# Side-chain swaps in a nanobody against a DUF1033 family protein

The target was a DUF1033 family protein from an unclassified Sporosarcina.

Target sequence: MYEVVYMKADFEPWWMFEEWREYSVTSKTFTDSQSMQEHLQQLIEEMLPQFDYYEHRKGCFHAFWSDSEKHYCEGCEGDSQIYHGIIVLFNDRPNLS

Starting nanobody, numbered sequentially along the chain: QVQLVESGGGLVQAGGSLRLSCVVSGSDFELYPLGWYRQAPGKQRELVAAINDDGDLHYVDSVKGRFTISKDNAKKTVYLQMNSLKPEDTADYFCNLNDWYNAGKTVWGQGTQVTVSS

Predicted complex (target, then binder):
Amino acid sequence: MYEVVYMKADFEPWWMFEEWREYSVTSKTFTDSQSMQEHLQQLIEEMLPQFDYYEHRKGCFHAFWSDSEKHYCEGCEGDSQIYHGIIVLFNDRPNLS
Amino acid sequence: QVQLVESGGGLVQAGGSLRLSCVVSGSDFELYPLGWYRQAPGKQRELVAAINDDGDLHYVDSVKGRFTISKDNAKKTVYLQMNSLKPEDTADYFCNLNDWYNAGKTVWGQGTQVTVSS
Repeated sequence: MYEVVYMKADFEPWWMFEEWREYSVTSKTFTDSQSMQEHLQQLIEEMLPQFDYYEHRKGCFHAFWSDSEKHYCEGCEGDSQIYHGIIVLFNDRPNLS
Repeated sequence: QVQLVESGGGLVQAGGSLRLSCVVSGSDFELYPLGWYRQAPGKQRELVAAINDDGDLHYVDSVKGRFTISKDNAKKTVYLQMNSLKPEDTADYFCNLNDWYNAGKTVWGQGTQVTVSS
């Protein structure tokens, strides 16, 4: 079972901190790799023009961000960078390549 | 089974330093993100610092420039060097390991108390 999770957080998706699912915006599951890859490709193509930066790690983590999108952190000494992340999972584990 | 054991906590004057250690057993230590969290009385547990297998470091803003996370893969130990300590740093400090190869489970230690007196 494949899952493509879109998330929005103040950390990159490859950290997968314990609460990372709380930052999930959308999630879609697939039984086959082909359908998953088509969805993933479409999502990446939609996101690339919206952000200044993109980084991809380990075949399954994608991060999109812009310097202008930050979150004011009450109790912190500054703003936190907001990341739009995609995580590809297979059987609840990162789909590493 | 994975076990984490923290040590190095104690009582220290404001402006002082402490080094926390967390020994990890029963895991492929090098493969997973490792972190330090803290929890003050009546507050939620919060991330302090993290280090991953790519060598990336992550710090919350309140500790940047004062705290340093590092690890020794041969000793399977993660460290938190805490300098310029403030009373606001008083908390129970926990290390964790994010074991996403084994069903995405996070493993926690029992914690070590840090008390910073003014």

All structures and effects described here came from computation, and none was measured experimentally.

## Asp54Glu

Swapping the binder's Asp54 for Glu in CDR2 was predicted to be neutral. Both acids formed salt bridges with the target's Arg57 and Lys58, so the extra methylene apparently mattered little. The starting design remained the running best.

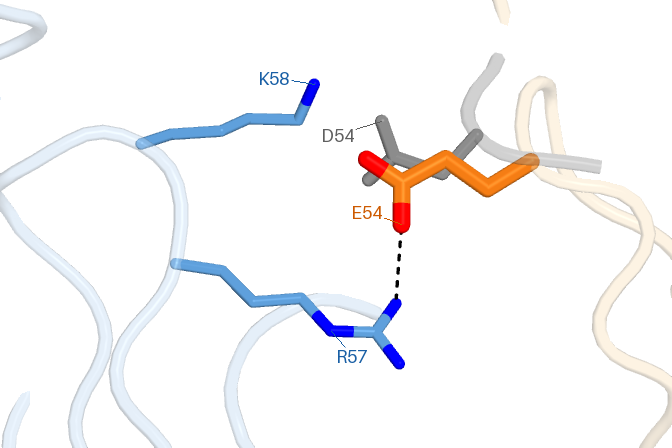
Asp54Glu beside the target's Arg57 and Lys58, with the old side chain gray, the new one orange and target residues blue. Throughout, dashed lines are the polar contacts of just the one model drawn; the text counts only contacts that most of the models share.

## Ala103Gly

In CDR3, Ala103Gly was predicted to be harmless. Alanine only grazed the target's Asp92 and Arg93, and glycine still brushed Arg93, so the methyl group had little contact to lose. The swap was not kept.

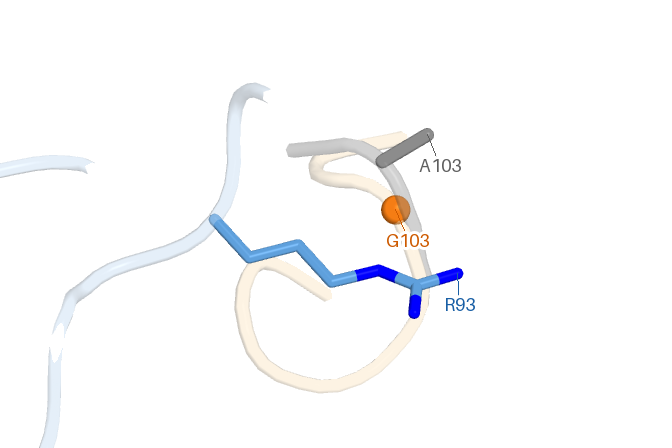
Ala103Gly near the target's Arg93.

## Asp54Glu, Ala103Gly and Thr106Ser

Together, Asp54Glu, Ala103Gly and Thr106Ser were predicted to be beneficial, and this variant became the running best. Glu54 preserved the salt bridges, Gly103 stayed peripheral, and CDR3's Ser106 only skimmed the target's Glu18, against which threonine had packed. These contacts did not explain the gain. Thr106Ser was never tried alone, so its effect could not be separated from that of the combination.

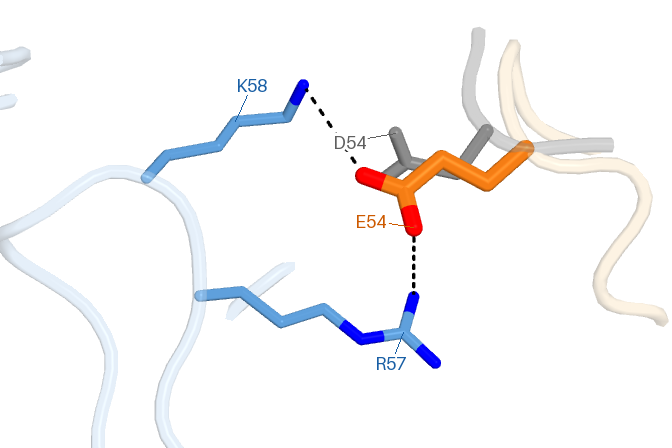
Asp54Glu with the target's Arg57 and Lys58.

## Ala50Ile

The CDR2 swap Ala50Ile was predicted to be severely damaging. Alanine had nestled against the target's Trp15 and Phe17, whereas the isoleucine variant could not be docked reliably and was dropped. A bulky, branched side chain probably did not fit beside those rings.

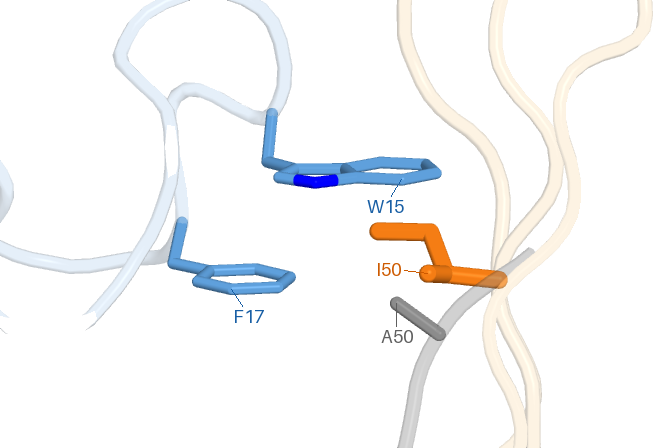
Ala50Ile next to the target's Trp15 and Phe17.

## Asn52Thr

Asn52Thr, also in CDR2, was predicted to be highly deleterious and was discarded. Threonine packed against the target's Trp15 just as asparagine had, leaving no obvious cause in the contacts. Asparagine's flat amide may have suited the indole ring or the binder's own loop better.

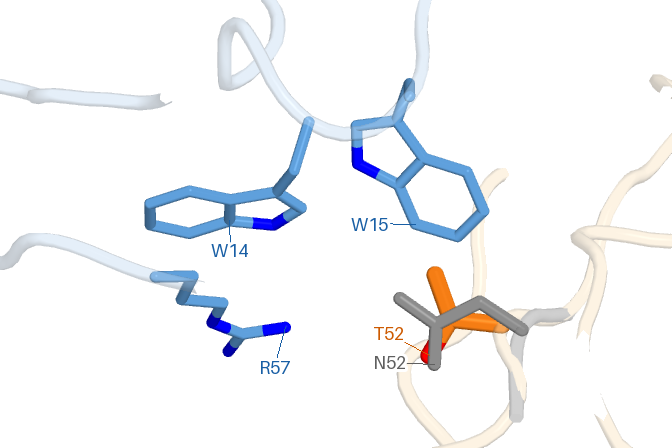
Asn52Thr among the target's Trp14, Trp15 and Arg57.

## Asn52Arg, Glu54Pro and Asn102Leu

Combining Asn52Arg and Glu54Pro in CDR2 with Asn102Leu in CDR3 was predicted to be very harmful. No trustworthy binding mode emerged, and the variant was rejected. The swaps replaced a residue packed against the target's Trp15, an acid paired with its Arg57 and Lys58, and an amide hydrogen-bonded to its Arg93. Any of these could have contributed.

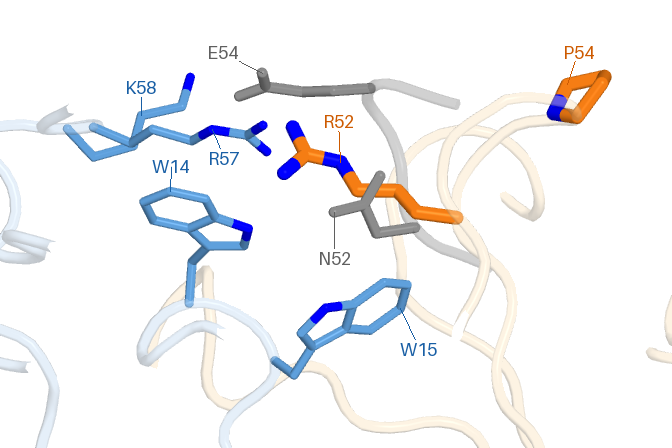
Asn52Arg and Glu54Pro near the target's Trp14, Trp15, Arg57 and Lys58.

## Ala50Gly

Ala50Gly was predicted to be tolerated, leaving the running best unchanged. Packing against the target's Trp15 and Phe17 dwindled to a light touch, while the binder's Tyr37 gained a hydrogen bond to the backbone of target Glu18. Position 50 seemed to accept a small gap much more readily than added bulk.

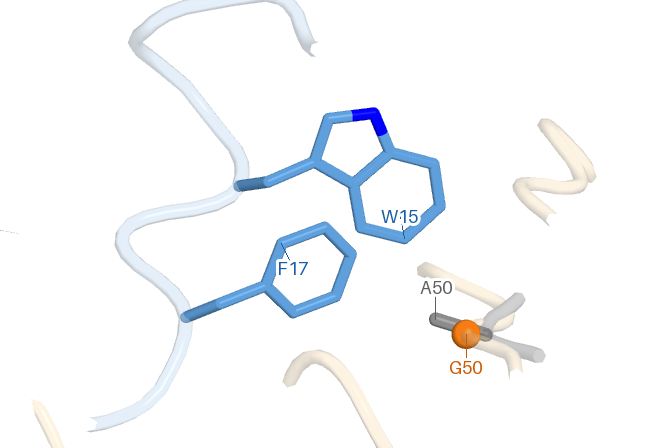
Ala50Gly facing the target's Trp15 and Phe17.

## Asp56Leu

Replacing CDR2's Asp56 with Leu was predicted to be neutral, and aspartate stayed. It had packed on the target's Trp15 and formed a salt bridge with Arg57; leucine lay against both and against Trp14. Broader nonpolar contact plausibly offset the loss of that bridge and of another between binder Glu54 and target Lys58.

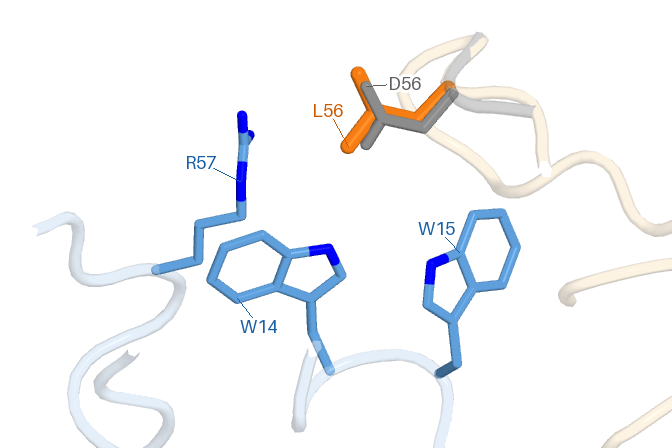
Asp56Leu with the target's Trp14, Trp15 and Arg57.

## Ile51Ser

Ile51Ser in CDR2 was predicted to be harmless, but was not adopted. Either residue made only glancing contact with the target's Trp15. This position usually points into the nanobody's core, so the result said little about the target's preferences.

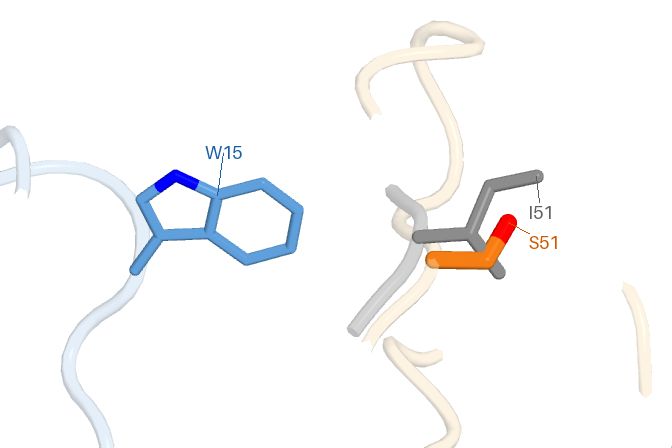
Ile51Ser near the target's Trp15.

## Tyr101Arg

The CDR3 swap Tyr101Arg was predicted to be advantageous and gave a new running best. Tyrosine had packed on the target's Leu96 and hydrogen-bonded through its backbone to Arg93, whereas arginine merely brushed Arg93 and Pro94.

The benefit therefore seemed indirect, perhaps from a shift in how the binder sat. Its Tyr37 gained packing and a hydrogen bond with target Glu19, and its Gly103 backbone bonded to target Trp20. In exchange, binder Asp53 lost its salt bridge to Lys58, and binder Asn98 its hydrogen bond to the Trp15 backbone.

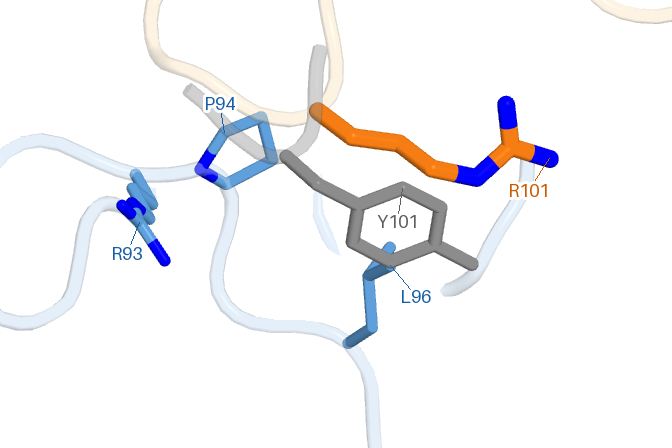
Tyr101Arg beside the target's Arg93, Pro94 and Leu96.

## Ala50Gly, Asn98Pro and Ser106Gly

A variant carrying Ala50Gly, Asn98Pro and Ser106Gly was predicted to be strongly deleterious and was set aside. In CDR3, proline could not donate Asn98's hydrogen bond to the backbone of target Met16, and glycine gave up the packing and hydrogen bond that Ser106 by then made with target Glu18. Gly50 again loosened contact with the target's Trp15 and Phe17. Since that swap had been tolerated earlier, the CDR3 changes were the likelier cause, though neither was isolated.

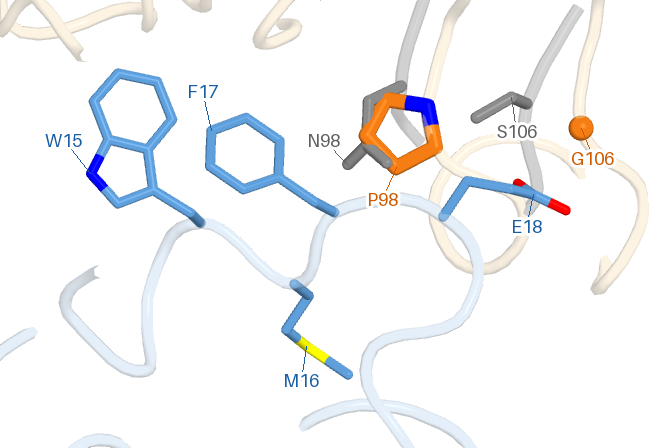
Asn98Pro and Ser106Gly along the target's Trp15, Met16, Phe17 and Glu18.

## Asn52Lys

On its own, Asn52Lys was predicted to be severely damaging, and asparagine was retained. Its packing on the target's Trp15 gave way to a complex that could not be placed with confidence. A positive charge near target Arg57 and Lys58 may have hurt, but uncharged threonine had also fared badly, suggesting a need for asparagine's particular shape.

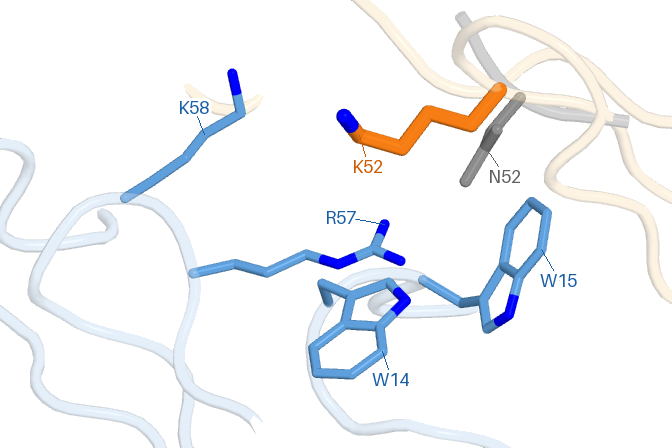
Asn52Lys among the target's Trp14, Trp15, Arg57 and Lys58.

## Asp56Asn

Asp56Asn was predicted to be harmful and was not kept. Packing on the target's Trp15 persisted, and binder Pro33 also met that ring, but the salt bridge to target Arg57 became an ordinary hydrogen bond. Asparagine apparently surrendered the charge without supplying leucine's compensating nonpolar surface.

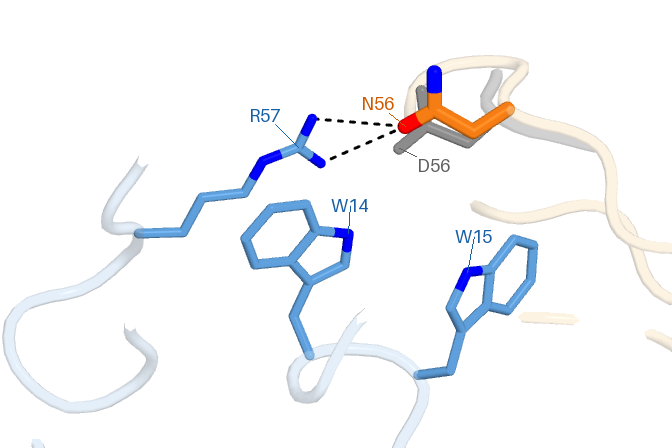
Asp56Asn with the target's Trp14, Trp15 and Arg57.

## Asp53Gln

In CDR2, Asp53Gln was predicted to be neutral, so the running best stood. Aspartate had already lost its hold on the target's Lys58, and glutamine found no lasting partner either. Removing an unpaired charge seemingly cost little.

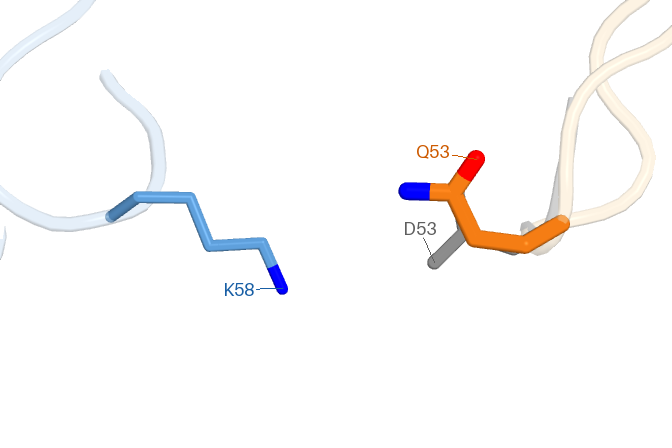
Asp53Gln near the target's Lys58.

## Asp53Leu, Asp56Met and Gly103Asn

The combination of Asp53Leu, Asp56Met and Gly103Asn was predicted to be very harmful and, lacking a credible docked structure, was dropped. Asp53 had been free, but Asp56 had engaged the target's Trp15 and Arg57, and the Gly103 backbone had bonded to its Trp20. Stripping acids from CDR2 or restricting the CDR3 backbone could each have mattered.

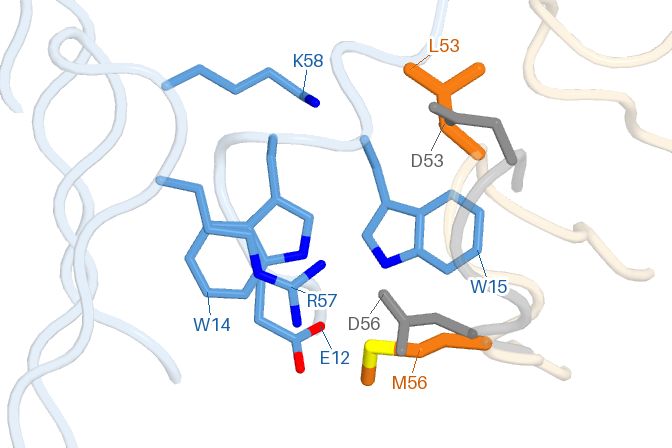
Asp56Met and Asp53Leu, laid onto the earlier design's pose, with the target's Glu12, Trp14, Trp15, Arg57 and Lys58.

## Asn102Ser

Asn102Ser was predicted to be tolerated, though it was not carried forward. The shorter serine lost asparagine's hydrogen bond to the target's Arg93 and only grazed Asp92 and Arg93. That bond was evidently dispensable, as polar contacts exposed to water often are.

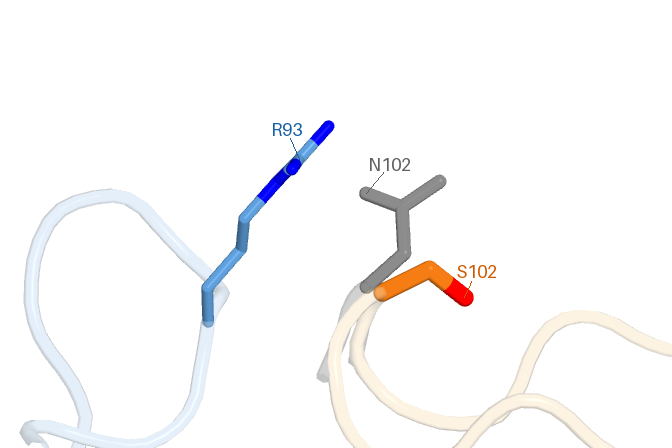
Asn102Ser beside the target's Arg93.

## Glu54Asp

Reverting with Glu54Asp was predicted to be harmless, and glutamate stayed. Aspartate kept the salt bridge to the target's Arg57 but not the one to Lys58, suggesting that either acid served and that pairing with Lys58 was optional here.

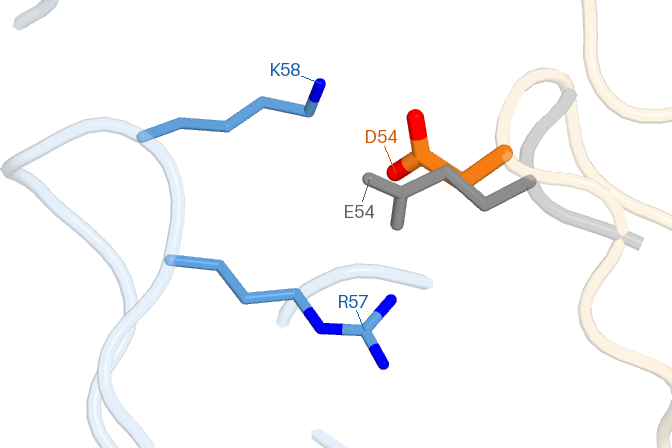
Glu54Asp with the target's Arg57 and Lys58.

## Pro33Val

Pro33Val in CDR1 was predicted to be helpful, and it joined the running best. Proline had made no persistent target contact, whereas valine packed against Trp15, plausibly covering more of that large hydrophobic ring. Binder Asp53 also regained its salt bridge to target Lys58. These gains apparently outweighed the loss of binder Tyr37's contacts with Glu19 and binder Asp61's packing on Cys73.

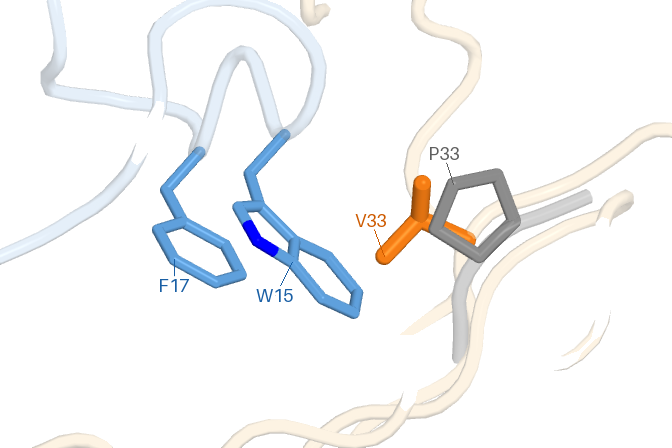
Pro33Val next to the target's Trp15 and Phe17.

## Asp53Gly, Asp56Gly and Gly104Tyr

Making Asp53Gly, Asp56Gly and Gly104Tyr at once was predicted to be highly deleterious. The variant had no dependable binding mode and was rejected. The glycines removed side chains paired with the target's Lys58 and Arg57, while tyrosine added bulk where CDR3 passed close to target Met16, Phe17 and Glu18. Lost attraction and crowding were both plausible causes.

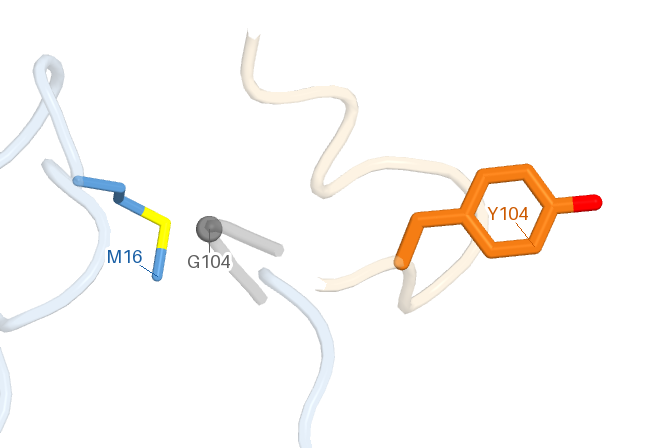
Gly104Tyr, laid onto the earlier design's pose, near the target's Met16.

## The final design and what the target wants

The best design carried Pro33Val, Asp54Glu, Tyr101Arg, Ala103Gly and Thr106Ser. It was predicted to be far better than the start, with a confidently modelled interface.

Final sequence: QVQLVESGGGLVQAGGSLRLSCVVSGSDFELYVLGWYRQAPGKQRELVAAINDEGDLHYVDSVKGRFTISKDNAKKTVYLQMNSLKPEDTADYFCNLNDWRNGGKSVWGQGTQVTVSS

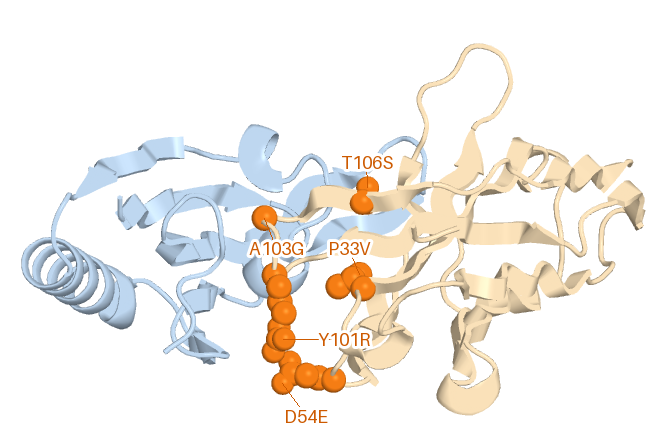
The final complex, with the target pale blue, the binder pale orange and side chains that differ from the start as orange spheres.

The predictions favored a close fit around the target's helical Trp15 and nearby Phe17. The binder's Val33, Ala50, Asn52, Asp56 and His58 gathered around the tryptophan, while Leu47, Ala50 and His58 met the phenylalanine. Valine suited position 33, position 50 needed to stay small, and position 52 accepted none of the alternatives to asparagine.

Facing the target's Arg57 and Lys58, the models favored acids in CDR2. Either Asp or Glu served at 54, and position 56 did well with aspartate or with leucine's wider packing.

In CDR3, the favored design retained hydrogen bonds from Asn98 to the target's Met16 backbone, from the Gly103 backbone to Trp20, and from Ser106, alongside framework Trp108, to Glu18. Arginine was preferred to tyrosine at 101, probably indirectly. Binder Trp100 packed against target Met16, Lys58, Phe61, Pro94 and Leu96, but was never varied.

The predictions argued against bulk at binder position 50, replacing Asn52, asparagine at 56, and removing several interface salt bridges or hydrogen bonds at once.